The target is a DUF1273 domain-containing protein from unclassified Alistipes.

Target sequence: MDKQRSVSVSFTGHRSYRDEGRRQLDDVLQMLYKDGYRRFLTGMAWGFDLAAARAVIDLQQSHDDVQLVAVEPFAGFRDLFEDDLAAEYDEVLAACSERVTVCDTHTVMSYRLRNDYLVDHAAVVVAWYDGGREGGTAYTVKRARRSGVPVINLRPSEQLSLPGL

Starting minibinder: MSKKVSEEEIKKAIRDILEKNNLDGFNLDETVDKYYEKIAKKQEDLSEMFAGKPPRKYLRLLTYYIEEFIAGIAFDEDDDE

Backbone model:
């Protein structure tokens, strides 16, 4: 694992997230900072990705060595966002020290490759995940677990019947 | 609040995405129905994300949601779900 990856944290989570877990997220970000993590990667999707990025921006107010990295699936991904979502996107992007665009072309594969990048360039994944088997968040959590990358799931209760028992 | 995202809008988006990405398999209609059944389990999330908003304002985001959902399944080695 390279030096940059060893201090990197990626986020994955549901698009329906509405700050329900902000307190837990702030606590985990403080813990990760104390453990030496400095580089935080967001997939820039609405919901958890952008909300987690906003929490990192708040962490940056107390810690000037915290980096936020935008990881976009394709060139022009920003153009999908309008109104309040576009404003949130632009605020997060302005706080990023790095902007990674995984693919040149908008395809279904570009979203998977963005999720692969998030796992492959992080030592820890912080998630807001309901335990479902399907969708982009499920894919990213599954890949992280298969790759031996720890997943910290902030969603408070996983049912006993969820995958990964 | 109780407003649902149209089945026909979802299926049309799935069909267009599958054809554009050469993911339609042997039978397009069966493949569309397969993905629709999986996405329909998420209808409450879809309603929460898009309810109370004009559908055309969020059509782009709905398409993006469906694209990413398909991407999380279509290329998975264990994709027999």
């Amino acid at each position: 694992m390279d030096k940059q990856r060893s201090v990197s944290v990626s986020f994955t989570g549901h698009r329906s997230y509405r700050d329900e877990g902000r307190r837990q997220l702030d606590d985990v970000l403080q813990m990760l900072y104390k453990d030496g993590y400095r580089r935080f990667l967001t997939g820039m999707a609405w919901g958890f990705d952008l909300a987690a990025a906003r929490a990192v921006i708040d962490l940056q107010q107390s810690h000037d060595d915290v980096q936020l990295v935008a990881v976009e699936p394709f060139a022009g991904f920003r153009d999908l966002f309008e109104d309040d979502l576009a404003a949130e996107y632009d605020e997060v992007l302005a706080a990023c020290s790095e902007r990674v665009t995984v693919c040149d072309t908008h395809t279904v594969m570009s979203y998977r490759l963005r999720n692969d990048y998030l796992v492959d360039h992080a030592a820890v994944v912080v998630a807001w995940y309901d335990g479902g088997r399907e969708g982009g968040t499920a894919y990213t959590v599954k890949r992280a677990r298969r790759s031996g990358v720890p997943v910290i799931n902030l969603r408070p209760s996983e049912q006993l019947s969820l995958p990964g028992l | 609040m109780s407003k649902k995202v149209s089945e026909e809008e979802i299926k049309k988006a799935i069909r267009d995405i599958l054809e554009k990405n050469n993911l339609d398999g042997f039978n397009l209609d069966e493949t569309v129905d397969k993905y629709y059944e999986k996405i329909a389990k998420k209808q409450e999330d879809l309603s929460e994300m898009f309810a109370g908003k004009p559908p055309r304002k969020y059509l782009r985001l709905l398409t993006y949601y469906i694209e990413e959902f398909i991407a999380g399944i279509a290329f998975d080695e264990d994709d027999d779900e």

All structures and binding changes here are computed predictions, not measurements.

The E68D variant with F75Y added (E68→D + F75→Y) is predicted to bind less well than the starting design, our first template. On binder helix 3, the shorter D68 keeps the salt bridges to target R15 and R114. In the following loop, Y75 keeps its contacts with target V108, M109 and R112 and adds a backbone hydrogen bond to R112. Binder R60 loses a hydrogen bond to the target's D79 backbone, but the contacts don't clearly explain the decline.

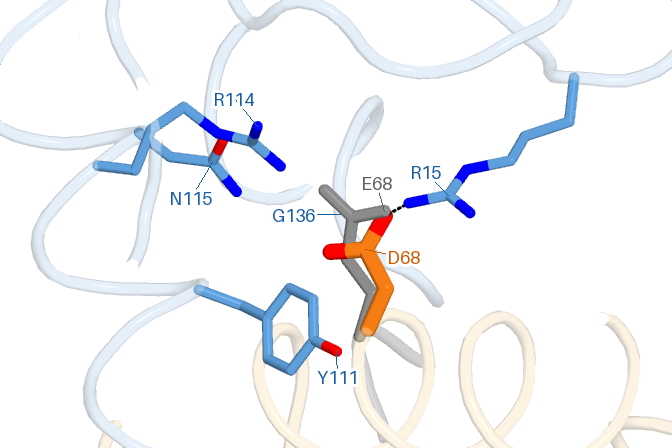
E68→D beside target R15, Y111 and R114, with the old side chain gray, the new one orange and target residues blue. The close-ups each come from a single predicted structure, whose polar contacts are dashed; the text follows the consensus of the predictions, so the two can differ.

Given E68→A + F69→E, the model would expect diminished binding, and it finds no reliable pose. Alanine cannot pair with the target's arginines, and glutamate puts a negative charge where binder F69 lay against target E134 and G135. Either could be responsible.

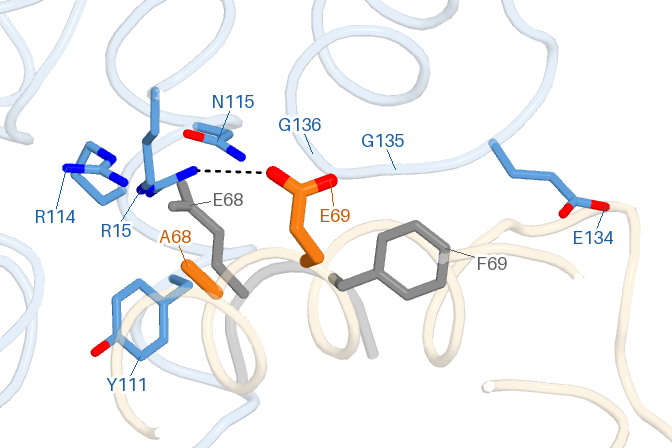
E68→A + F69→E with target R15, R114, E134 and G135.

Introduce A71→G + G72→S and what you get is essentially no shift in predicted binding. On helix 3, G71 gives up most of alanine's contact with target V108, while S72 hydrogen-bonds to the target's G135 backbone and rests against Y139. Binder L23 and M49 also lose contacts. Gains and losses may cancel, and the template stays.

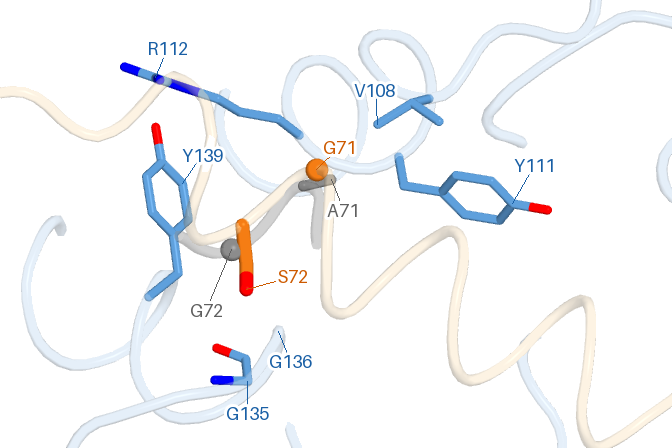
A71→G + G72→S with target V108, G135 and Y139.

With K41→N + E67→I + E68→Q + I73→N, predicted binding worsens sharply and the pose is uncertain. Binder K41 had no steady contact, but E67 hydrogen-bonded to target H106 and Y111, which an isoleucine side chain cannot do. Q68 lacks the charge for salt bridges, and N73 replaces a hydrophobic contact with target E134. No single culprit can be picked out.

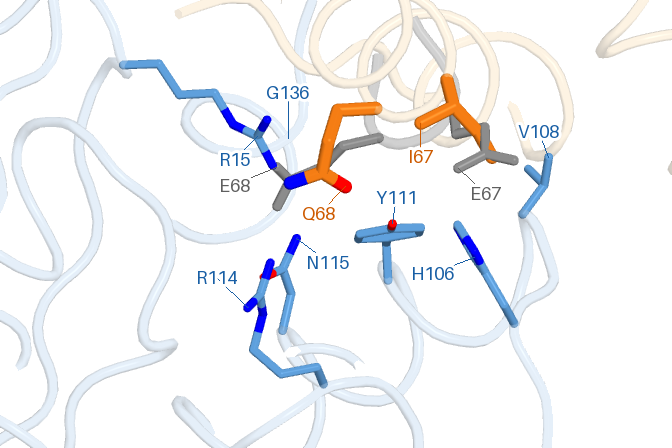
E67→I and E68→Q with target R15, H106, Y111 and R114.

The computed outcome of E68→D + A71→G is a less stable complex. Here D68 bridges to target R15 but not R114, and G71 only grazes target V108 and R112. Glycine also tends to loosen a helix, and this time there is no S72 that might compensate.

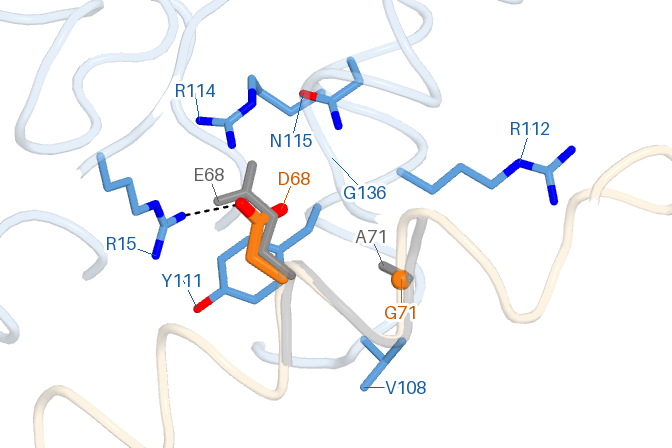
E68→D + A71→G with target R15, V108, R112 and R114.

The I17→A + M49→I + K57→Q + E68→R variant falls far short of the template in predicted binding, with no dependable pose. Binder I17 and K57 made only glancing contacts, whereas M49 on helix 2 lay across target R15, S16 and W46. My main suspect is R68, which brings a positive charge to a site between two target arginines.

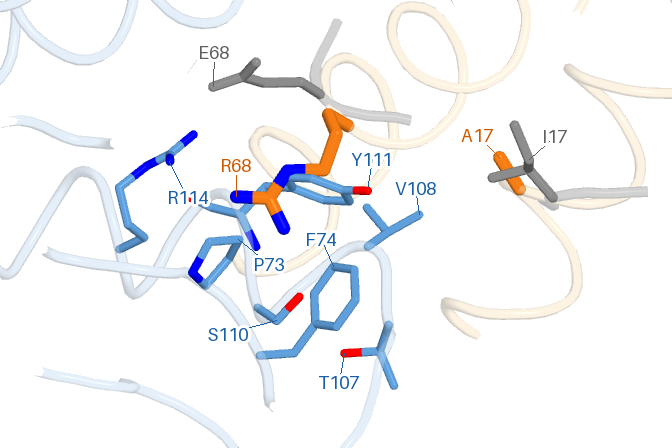
E68→R and I17→A, with the variant laid onto the template's pose, showing target T107, V108, Y111 and R114.

Given K53→Y + R60→K + Y64→L + E68→D, the model expects improved binding, so this becomes the template. On helix 3, Y64 touched target A45, W46, F77, L80 and Y111, while the smaller L64 touches only L80. K60 drops arginine's links to target D79 and L80 and just brushes E82, D68 keeps the bridge to R15, and loop residue Y53 grazes L85.

The gains appear elsewhere, as binder L46, M49 and F50 meet target S16, R18 and L85, respectively. Perhaps less bulk on helix 3 lets helix 2 settle closer. No substitution can take sole credit, especially since D68 also appeared in two variants predicted to be weaker.

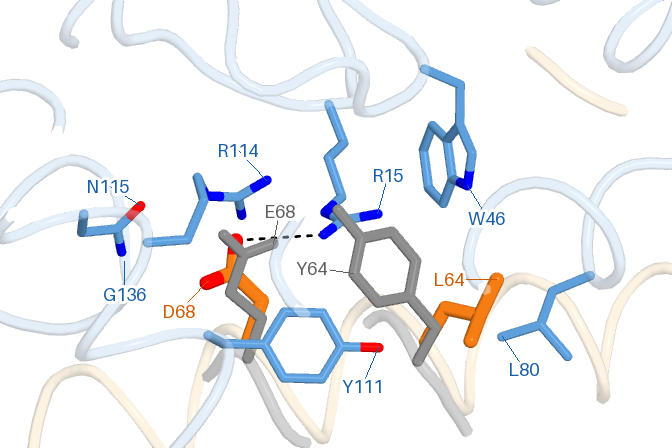
E68→D and Y64→L with target R15, W46, L80 and Y111.

Introduce D45→N + E67→G and you get a steep decline in predicted binding, without a trustworthy pose. Binder D45 hardly reached target S16, so the likelier cause is G67, which removes the side chain that bonded to target H106 and Y111 and may weaken helix 3.

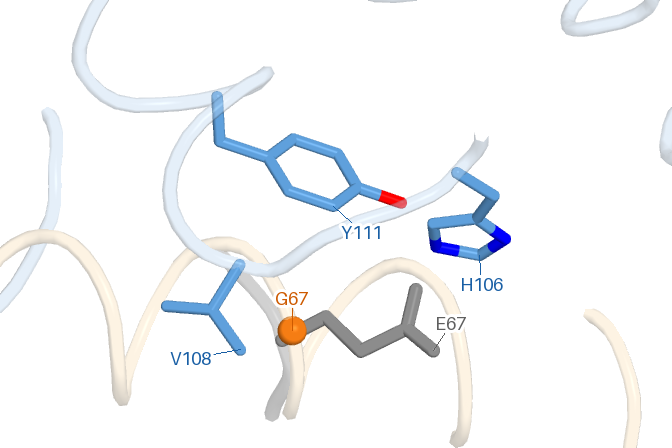
E67→G with target H106, V108 and Y111.

For M49→Q + Y65→F + D68→N + F69→Y, modelled binding is much worse. Q49 keeps target R18 but loses S16 and W46, while F65 retains tyrosine's contacts. N68 trades the salt bridge to target R15 for a hydrogen bond to N115, and Y69 adds one to E134. The new hydrogen bonds apparently don't make up for the lost charge pairing and packing.

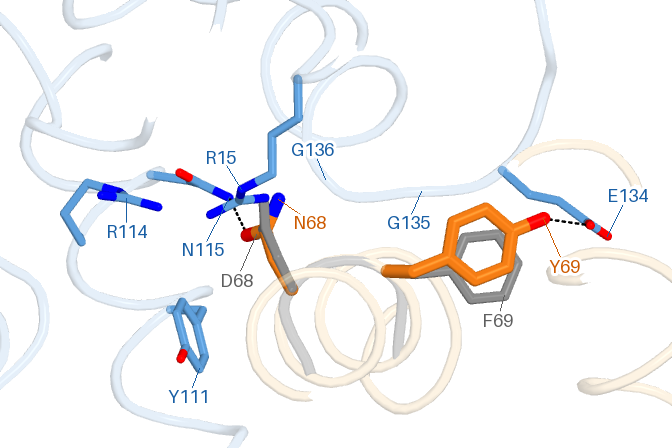
D68→N and F69→Y with target R15, N115, E134 and G135.

K41→H + Y65→F is predicted to stabilize the complex, and both substitutions carry forward. Binder position 41, on helix 2, has no steady target contact either way. F65 sits against target R15 and W46 as tyrosine did, so the hydroxyl looks dispensable, and F65 probably wasn't the previous variant's problem. The contacts alone don't explain the gain.

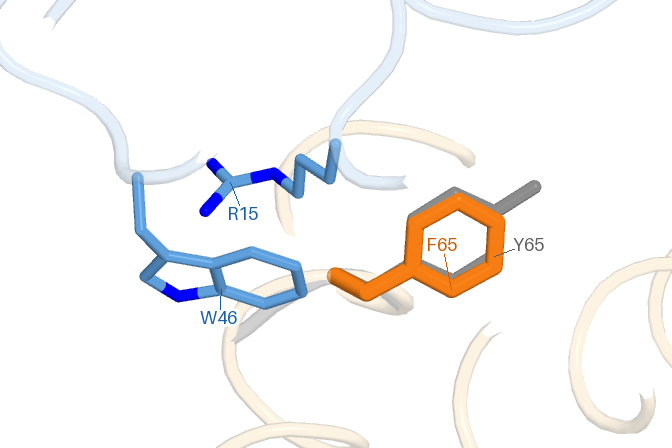
Y65→F with target R15 and W46.

The L46→I + M49→K variant outperforms the template in predicted binding and replaces it. On helix 2, I46 stays against target R15 and W46 but lets go of S16. K49 keeps methionine's contacts with target S16 and R18 and adds a hydrogen bond to the Y17 backbone, so a long chain with a donor at its tip seems to suit this loop. Binder D68 also gains a hydrogen bond to target N115, while F75 loses its backbone bond to R112.

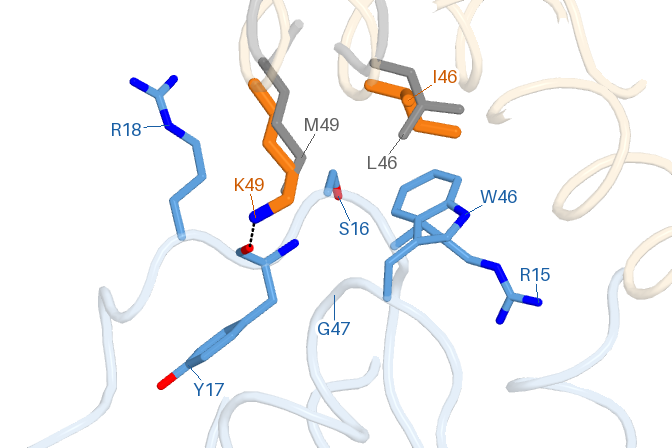
L46→I + M49→K with target R15, S16, Y17, R18 and W46.

Given L61→Q + F75→Y, the model would expect greatly diminished binding. On helix 3, Q61 still touches target W46 and L85, and adds hydrogen bonds to W46 and the L80 backbone. However, Y75 loses target V108, binder I46 loses R15, and K49 loses Y17 and R18. A polar amide may be a poor fit for leucine's greasy patch, though Y75 could share the blame.

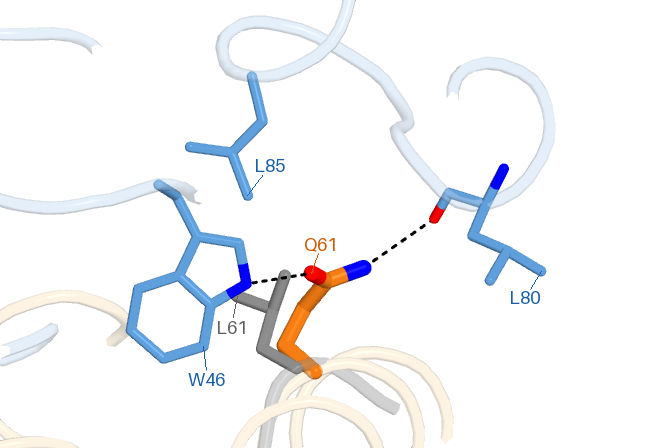
L61→Q with target W46, L80 and L85.

Introduce L61→Q + D79→Y and predicted binding drops a long way, with no convincing pose. Binder D79, in the C-terminal tail, had no steady contact. That strengthens the case against Q61, which removes leucine's hydrophobic fit with target W46 and L85.

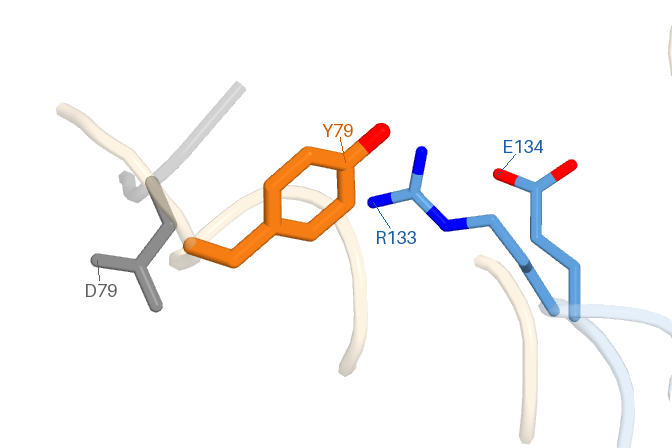
D79→Y, with the variant laid onto the template's pose, near target R133 and E134.

With K60→E + E67→Q, expected binding worsens greatly and the model cannot place the binder reliably. In this template K60 forms a salt bridge with target E82, so glutamate would turn attraction into repulsion. Q67 could still hydrogen-bond to target H106 and Y111, but lacks the charge. The two effects can't be separated.

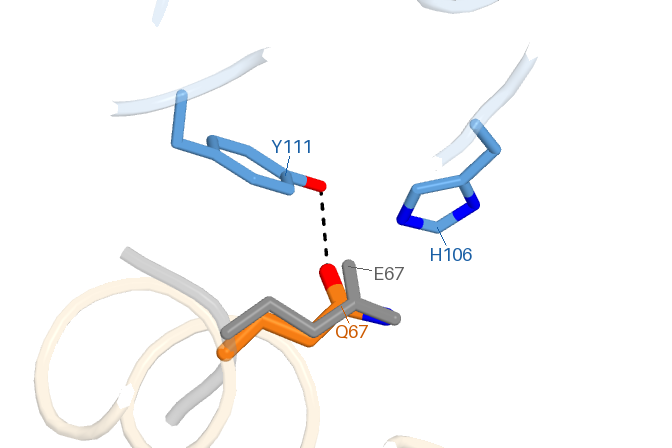
E67→Q with target H106 and Y111.

The predicted outcome of K42→I + D45→Y + L61→T + F75→Y is a strongly destabilized complex with an uncertain pose. I42 cannot form lysine's salt bridge to target D130, and Y45 adds bulk near target S16. T61 is smaller and more polar than the leucine beside target W46 and L85, and Y75 adds a hydroxyl near V108 and M109. Several may contribute.

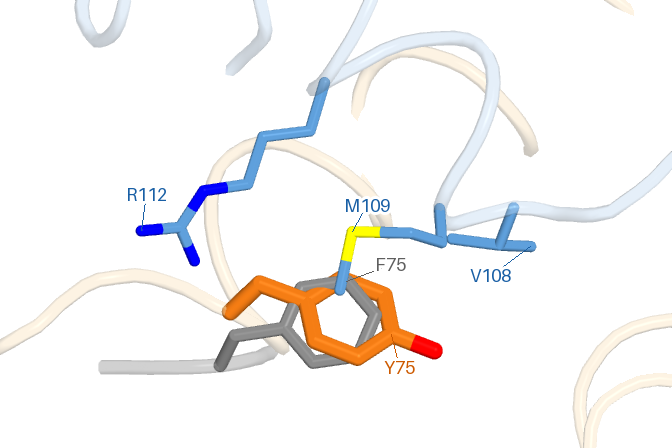
F75→Y with target V108, M109 and R112.

The I46→N + F65→Q variant badly underperforms the template in predicted binding. Both binder residues lay against target R15 and W46. Now N46 only skims R15 and S16, Q65 keeps just R15, and the hydrogen bonds from binder K49 and D68 to target Y17 and N115 disappear. Binder L64 picks up W46, but that apparently can't replace two hydrophobic partners.

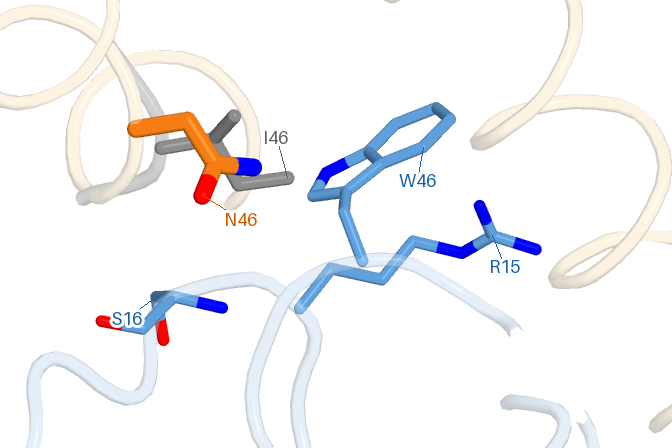
I46→N with target R15, S16 and W46.

The best design is therefore the template carrying K41→H + L46→I + M49→K + K53→Y + R60→K + Y64→L + Y65→F + E68→D. It is predicted to bind far better than the start, with a confidently modelled interface.

Final sequence: MSKKVSEEEIKKAIRDILEKNNLDGFNLDETVDKYYEKIAHKQEDISEKFAGYPPRKYLKLLTLFIEDFIAGIAFDEDDDE

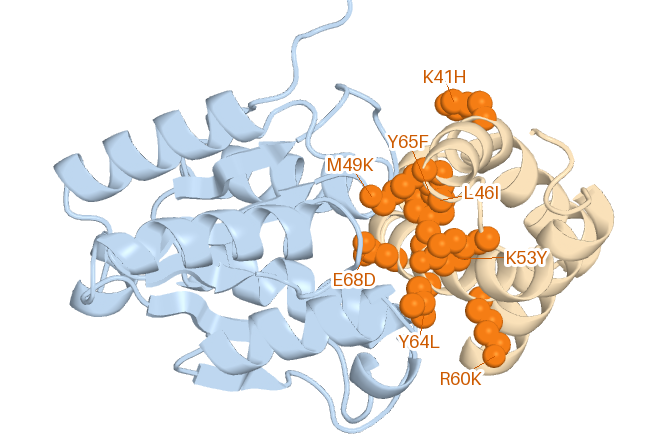
The final complex, with the target pale blue, the binder pale orange and side chains that differ from the start as orange spheres.

So what does this target want? Although the substitutions were never tested singly, the predictions favor hydrophobic side chains around target W46, L80 and L85, supplied by binder I46, F50, L61, L64 and F65. They also favor an acid at binder 68 facing target R15 and R114, E67 against target H106 and Y111, and lysine at 49 reaching the target's Y17 backbone. The best design keeps A71 and F75 against target V108, F69 and I73 against E134, and lysines 38, 42, 57 and 60 paired with target E134, D130, D83 and E82, respectively.

The predictions argue against polar residues at binder 46 and 61, glutamine at 65, a neutral or positive residue at 68, and replacing E67. More tentatively, avoid acids at 60 and 69 and tyrosine at 75. Extra hydrogen bonds did not rescue variants that gave up hydrophobic packing or charge pairing.